The target was the ribonuclease VapC from Actinomycetes.

Target sequence: MIYLDSSALVTLIAERTYAAELRHFLGLRPHRPQGTSTVGFVETVRALDRIGDFPSAMRTLTTEYTEVEVTARVRDRAARLPARVRTLDAIHIASAQVLGPALDCLVTYDKRLLEVARSVGLPAEAPGLA

Starting nanobody, numbered sequentially along the chain: EVQLQESGGGLVQAGGSLRLSCAASGSTSSIIQMGWYRQAPGKQREVVAVITKFGRPSYVDSVKGRFTISRDNAKNTVYLQMNSLKPEDTAVYYCNVITYRGIPTEEWGKGTLVTVSS

Structure prediction before any mutation:
């Protein structure tokens, strides 16, 4: 599974700076399912609402991306991450971690989340970002 | 658990067509993706085409324009329409499903042989 955080989803859906690079990266992996956290859906819809012109955002996301639910296992792992890690970042990291060997990579353009993911040994990508 | 039953393989002349079918049974509500892979003798198994539970297809470049994947949600069945077949398409074709219940899990069919003669 390719795990995308809200920054990656907004980049792709709202055609932000690295949208073409991200689309190319995903196009090389057409057989890999894509998903995000429960909080990733919430964050993405709220961000798209702030931009505007996305009247079906939640419906589109729920039909194209698998929801990695915030289970007790995700909650407990997220709570154990270092205190400097923001709460939503901790939920994204823990959601990717519980996928174990089924995780292909975590995709994010948030530099803090990218750094944290790599520091805990997750395969993390930001296509187009140096 | 999901059980897969493939059908539609066989011998066909180059330029011909075949339609593969794969019926899924059991715990099918957790299926997020269905697809077809193939393995030629002495080669690794490779993806051919996949389709999401919402009907979005994806193809490997070598089959684009020749193969069409589709699904019937009422029957939990995925199809592969293979047109303009080439000898290079000769392989065992495997049905694949991905289920999701907190972790994505793959299930495989037994395979169906497709032989394309020149």
């Amino acid at each position: 599974m390719i795990y995308l955080d809200s920054s990656a989803l907004v980049t792709l859906i709202a055609e932000r700076t690295y949208a073409a690079e991200l689309r190319h990266f995903l196009g090389l992996r057409p057989h890999r399912p894509q998903g995000t956290s429960t909080v990733g859906f919430v964050e993405t819809v709220r961000a798209l609402d702030r931009i505007g012109d996305f009247p079906s955002a939640m419906r589109t996301l729920t039909t194209e991306y698998t929801e990695v639910e915030v289970t007790a296992r995700v909650r407990d792992r997220a709570a154990r991450l270092p205190a400097r890690v923001r709460t939503l970042d901790a939920i994204h990291i823990a959601s990717a971690q519980v996928l174990g060997p089924a995780l292909d990579c975590l995709v994010t353009y948030d530099k803090r989340l990218l750094e944290v993911a790599r520091s805990v040994g997750l395969p993390a990508e930001a296509p187009g970002l140096a | 658990e999901v059980q897969l039953q493939e059908s539609g393989g066989g011998l066909v002349q180059a330029g011909g067509s075949l339609r593969l079918s794969c019926a899924a049974s059991g715990s099918t509500s957790s299926i997020i993706q269905m697809g077809w892979y193939r393995q030629a003798p002495g080669k690794q198994r490779e993806v051919v085409a996949v389709i999401t539970k919402f009907g979005r297809p994806s193809y490997v470049d070598s089959v684009k324009g020749r193969f069409t994947i589709s699904r019937d949600n009422a029957k939990n069945t995925v199809y592969l329409q293979m047109n303009s077949l080439k000898p290079e398409d000769t392989a065992v074709y495997y049905c694949n499903v991905i289920t999701y219940r907190g972790i994505p899990t793959e299930e495989w069919g037994k395979g169906t042989l497709v032989t394309v003669s020149s």

All structures and binding effects described here came from computation, and none was measured.

The first candidate was I98V+G102M, in CDR3. Binder Ile98 had rested against target Pro33, and Gly102 had only grazed target Leu99. The pair was predicted to weaken binding. Valine kept the Pro33 contact, methionine brushed target Arg73 and Leu99, and binder Ile103 settled against Leu99. These contacts did not explain the loss.

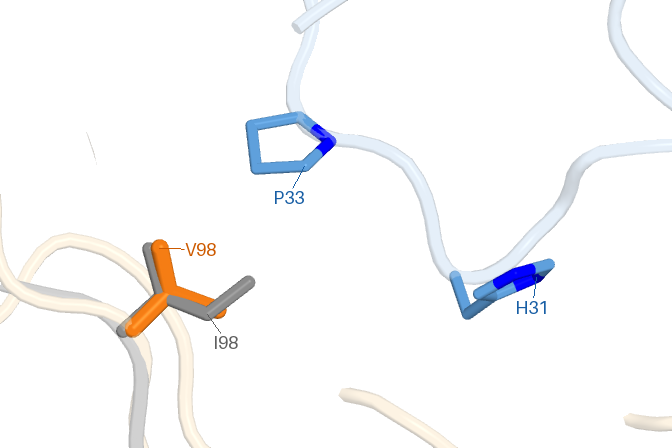
I98V beside target His31 and Pro33, with the old side chain gray, the new one orange and target residues blue. Only one of the repeated predictions is pictured each time, with dashes for its possible hydrogen bonds; the description keeps to bonds found in a majority of the models.

In F54W+Y100D, binder Phe54 of CDR2 had touched target Thr63, while Tyr100 of CDR3 had lain against target Met1, Thr66 and Val68. This candidate came out far behind in the prediction, with no reliable bound arrangement. A negative charge near target Glu67 may have been costly, though the bulkier tryptophan could also have been responsible.

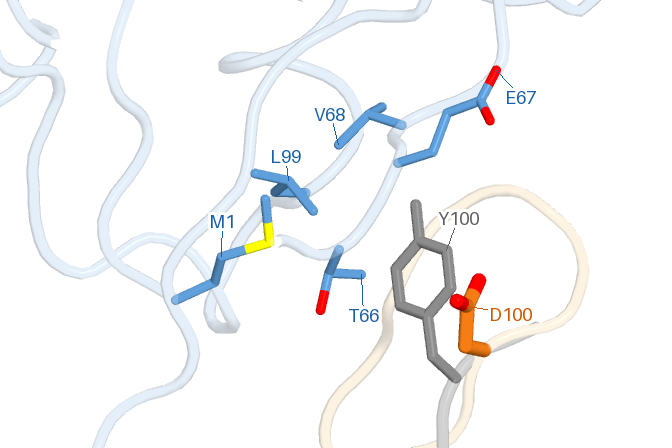
Y100D with target Met1, Thr66, Glu67, Val68 and Leu99.

V50T+G102W changed binder Val50, a CDR2 residue lying against target His31, and Gly102, at the edge of target Leu99. It was computed to be strongly unfavorable, and the nanobody could not be placed with confidence. Threonine put a hydroxyl into a nonpolar contact and tryptophan added great bulk to a loop, so either might have disrupted the fit.

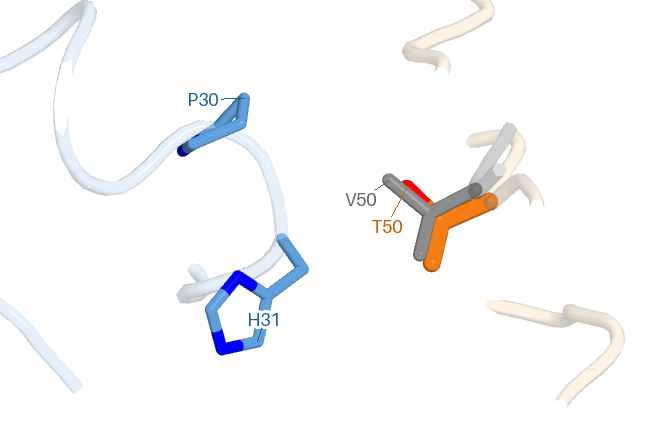
V50T near target Pro30 and His31.

Next came S58L+P104Q. Binder Ser58 in CDR2 had just reached target Pro30, and Pro104 in CDR3 had sat against target Met1 and Ala102. The prediction put this candidate behind the parent sequence. Leucine made fuller contact with Pro30 and binder Tyr100 reached target Leu99, but glutamine kept only Ala102. Losing the Met1 contact and proline's rigidity may have outweighed the gains.

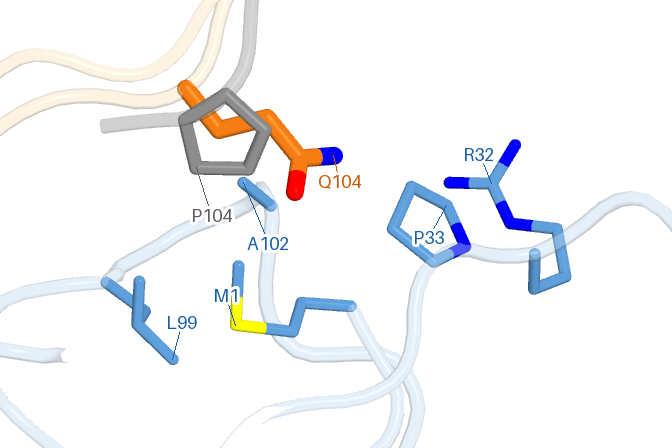
P104Q among target Met1, Arg32, Pro33, Leu99 and Ala102.

I98L+I103G replaced binder Ile98, the partner of target Pro33, and Ile103, which had lightly touched target Val98, Leu99 and Ala102. Binding was predicted to weaken sharply, and no dependable complex emerged. Both replacements removed a side chain branched next to the backbone, which may have loosened CDR3.

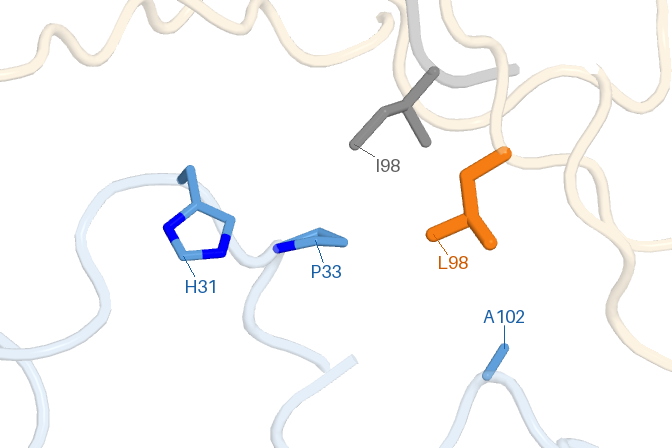
I98L with target His31, Pro33 and Ala102.

F54R+Y100F revisited binder Phe54, on target Thr63, and Tyr100, on target Met1, Thr66 and Val68. Predicted binding was essentially unchanged. Arginine still leaned on Thr63, phenylalanine kept the tyrosine's partners and added target Leu99, and binder Ile103 also met Leu99. Unless opposing effects cancelled, neither the ring at 54 nor the hydroxyl at 100 mattered much.

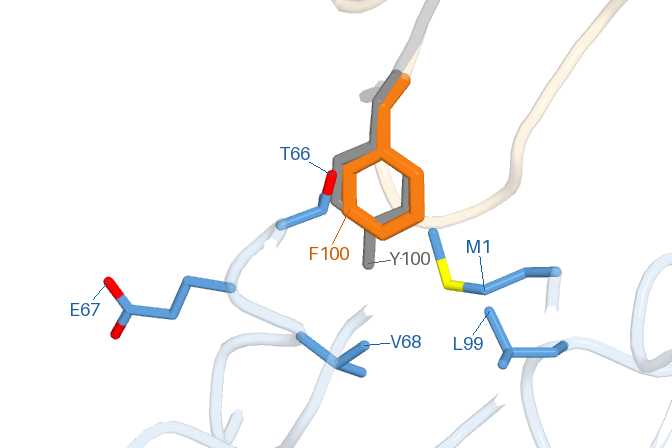
Y100F alongside target Met1, Thr66, Glu67, Val68 and Leu99.

V50I+S58G altered binder Val50, against target His31, and Ser58, in marginal contact with target Pro30. It came out about level with the parent sequence in the prediction. Isoleucine stayed on His31, while glycine made no lasting contact. Isoleucine probably fitted because it shares valine's branching and nonpolar character, and the serine had apparently contributed little.

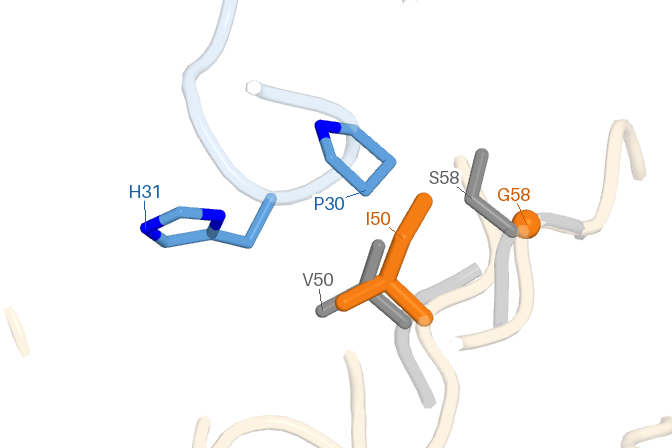
V50I+S58G beside target Pro30 and His31.

In V50R+P104K, the outgoing binder residues were Val50, on target His31, and Pro104, on target Met1 and Ala102. The computed effect was highly unfavorable, leaving no trustworthy binding geometry. Long, positively charged side chains probably suited these compact contacts poorly, especially with target Arg32 nearby, but their separate effects were unknown.

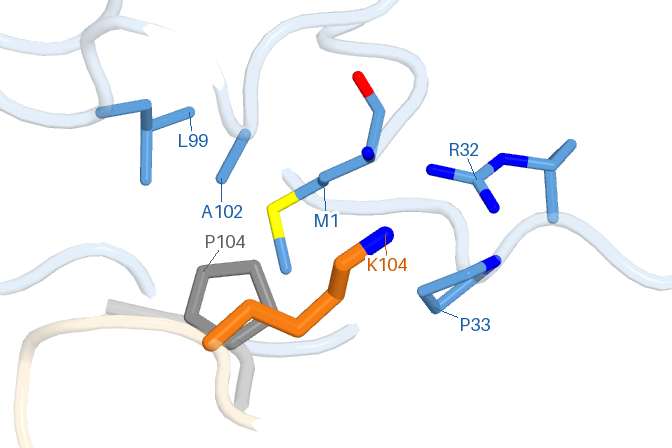
P104K laid onto the parent sequence's pose, with target Met1, Arg32, Pro33, Leu99 and Ala102.

Y100N was a single replacement of binder Tyr100, whose ring had covered target Met1, Thr66 and Val68. It was predicted to strengthen binding and became the parent sequence. Asparagine hydrogen-bonded to the backbone of target Glu67, and the nanobody shifted. Binder Gly102 formed a backbone-to-backbone hydrogen bond with target Glu69, and Ile103 settled on target Thr71 and Val98. Binder Ile32, Phe54 and Pro104 left target Pro33, Thr63 and Ala102, respectively.

The small, neutral amide probably let CDR3 approach the edge of the target strand more closely than either aromatic ring had. Aspartate is similar in size, but is charged and cannot donate a hydrogen bond from its side chain.

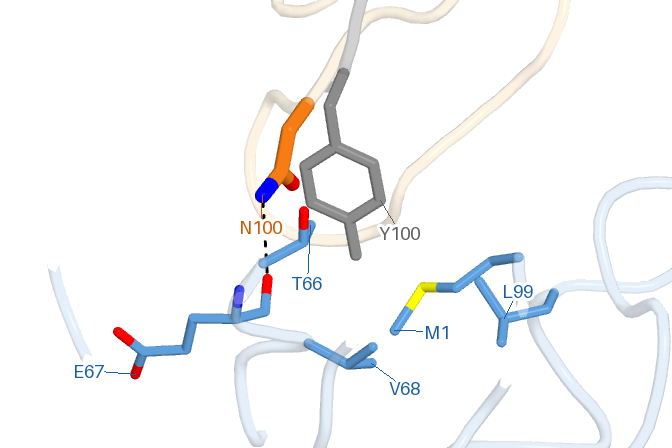
Y100N with target Met1, Thr66, Glu67, Val68 and Leu99.

On this new parent sequence, S58G+I98L replaced binder Ser58, which had skimmed target Pro30 and His31, and Ile98, still on target Pro33. The candidate fell far behind in the prediction. Glycine had no stable partner, leucine kept Pro33, and binder Phe54 and Pro104 picked up target Thr63 and Thr66, respectively. The contacts gave no clear explanation. Suspicion fell on I98L, now part of two large predicted losses, because S58G had appeared in a neutral pair, although before the shift.

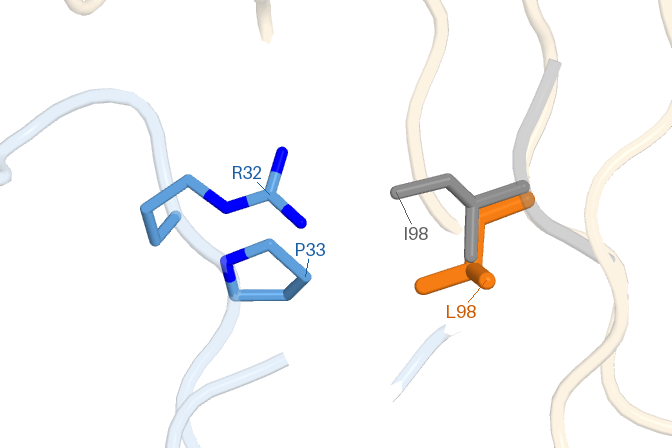
I98L next to target Arg32 and Pro33.

I32T changed binder Ile32 in CDR1, which had moved onto target Thr66. The replacement was computed to be unfavorable. Threonine held no consistent contact with the target, although binder Pro104 now touched Thr66. The shorter, more polar side chain probably could not supply the same nonpolar contact.

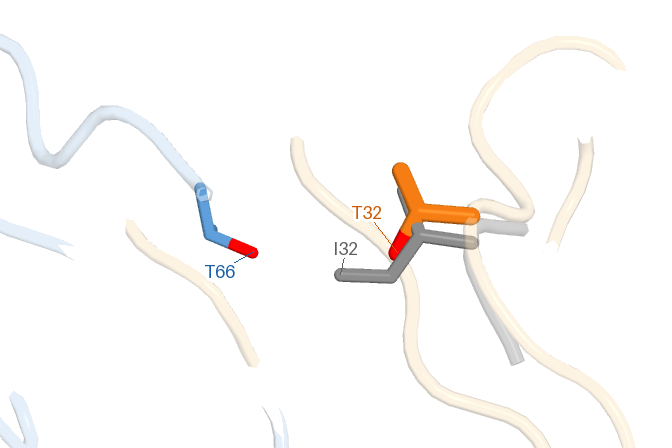
I32T near target Thr66.

V50L changed only binder Val50, against target His31. It was predicted to weaken binding greatly, and no convincing placement was found. Leucine is about as hydrophobic as the isoleucine tolerated earlier, but branches farther from the backbone. Shape therefore seemed to matter here, with the caveat that isoleucine had been tried in a pair and before the shift.

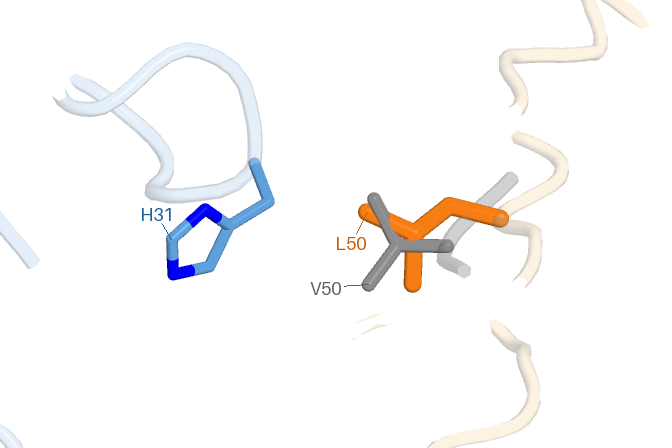
V50L beside target His31.

S58L+T105Y combined replacements of binder Ser58, at the fringe of target Pro30 and His31, and Thr105, a CDR3 residue with no regular target partner. It came out ahead in the prediction and became the parent sequence, with Asn100 retained. Leucine lay against both Pro30 and His31, and tyrosine hydrogen-bonded to target Arg73. Longer side chains probably bridged gaps on both sides of the interface. Neither replacement could be credited alone, and S58L had earlier been part of an unfavorable pair.

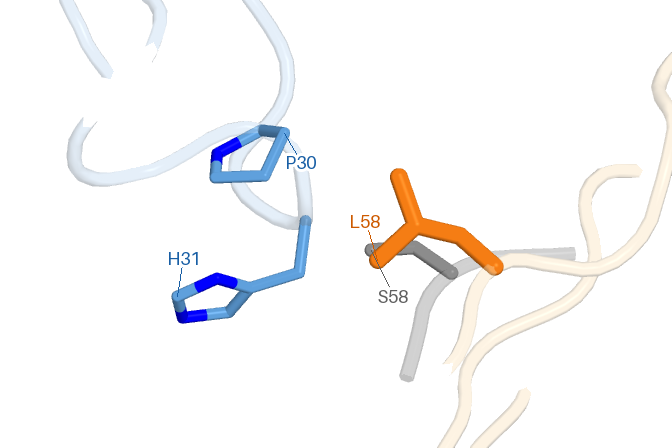
S58L with target Pro30 and His31.

E106L replaced binder Glu106 in CDR3, which had formed a salt bridge with target Arg32. A large weakening of binding was predicted. Leucine touched target Ala102 instead, and framework Tyr37 of the binder lost its contact with target His31. The small nonpolar contact apparently could not make up for the charge pair, which may also have steadied this target loop against the framework.

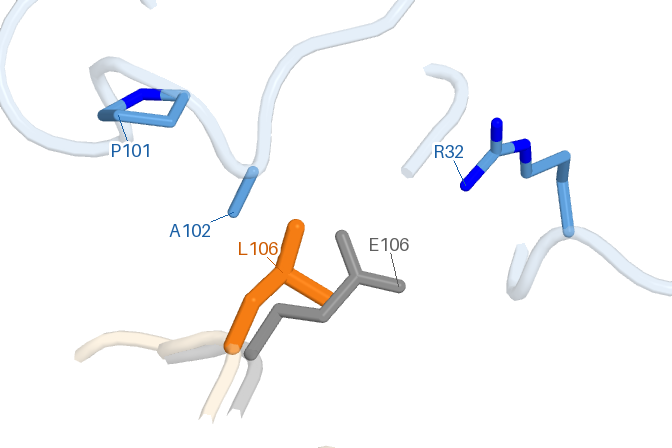
E106L with target Arg32, Pro101 and Ala102.

I103H changed binder Ile103, which had nestled against target Thr71 and Val98. It came out behind in the prediction. Histidine hydrogen-bonded to the backbone of Val98 and touched Val98 and Leu99, but left Thr71, while binder Pro104 slid from target Val68 to Thr66. The new hydrogen bond probably did not repay the poorer fit of a polar ring on this largely nonpolar patch.

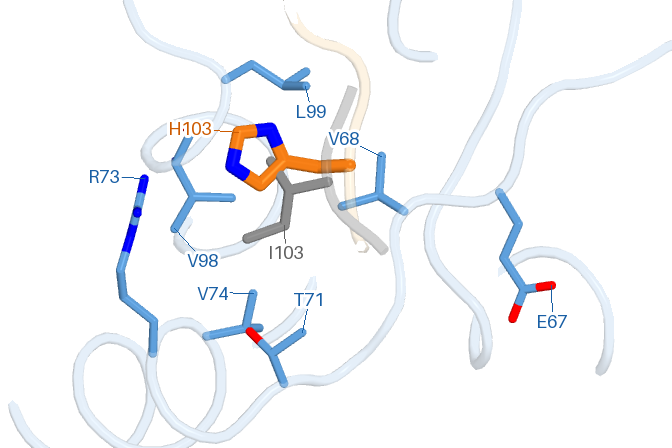
I103H among target Glu67, Val68, Thr71, Arg73, Val74, Val98 and Leu99.

The best design overall carried S58L+Y100N+T105Y. It was predicted to bind more strongly than the starting nanobody, with a confidently modelled interface.

Final sequence: EVQLQESGGGLVQAGGSLRLSCAASGSTSSIIQMGWYRQAPGKQREVVAVITKFGRPLYVDSVKGRFTISRDNAKNTVYLQMNSLKPEDTAVYYCNVITNRGIPYEEWGKGTLVTVSS

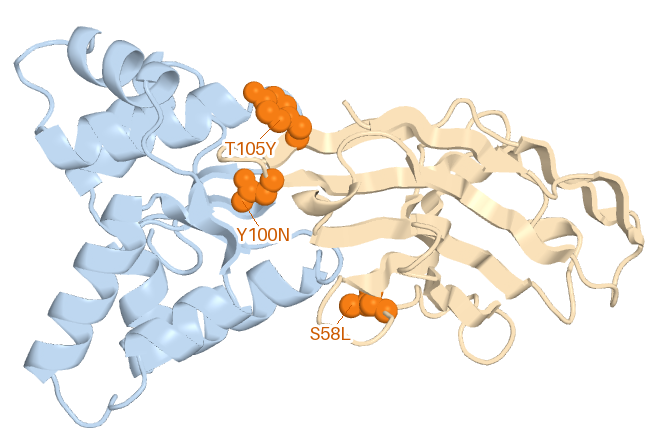
The whole final complex, with the target pale blue, the binder pale orange and the side chains that differ from the start as orange spheres.

The predictions favored a binder that held the target's Pro30 to Pro33 loop with closely fitted side chains. Binder Tyr37, Val47, Val50 and Leu58 gathered around target His31, Gln33 hydrogen-bonded to its backbone, and Ile98 covered target Pro33. Position 50 appeared to need a nonpolar residue branched next to the backbone, and isoleucine remained the safest choice at 98. An acid at binder position 106 was strongly preferred to leucine opposite target Arg32, which also hydrogen-bonded to binder Tyr37.

Along the target's Glu67 to Glu69 stretch, the predictions favored backbone hydrogen bonds from a small neutral amide at binder position 100 and from Gly102. Nonpolar Ile103 and Pro104 covered the neighboring target surface of Met1, Val68, Thr71, Val98 and Leu99, and binder Tyr105 reached target Arg73.

The replacements most clearly disfavored, each tested alone, were leucine at binder position 50 or 106, threonine at 32 and histidine at 103. Aspartate at 100, bulk at 102, glycine at 103, other residues at 98 and 104, threonine or arginine at 50 and tryptophan at 54 also looked best avoided, though those were seen only in pairs.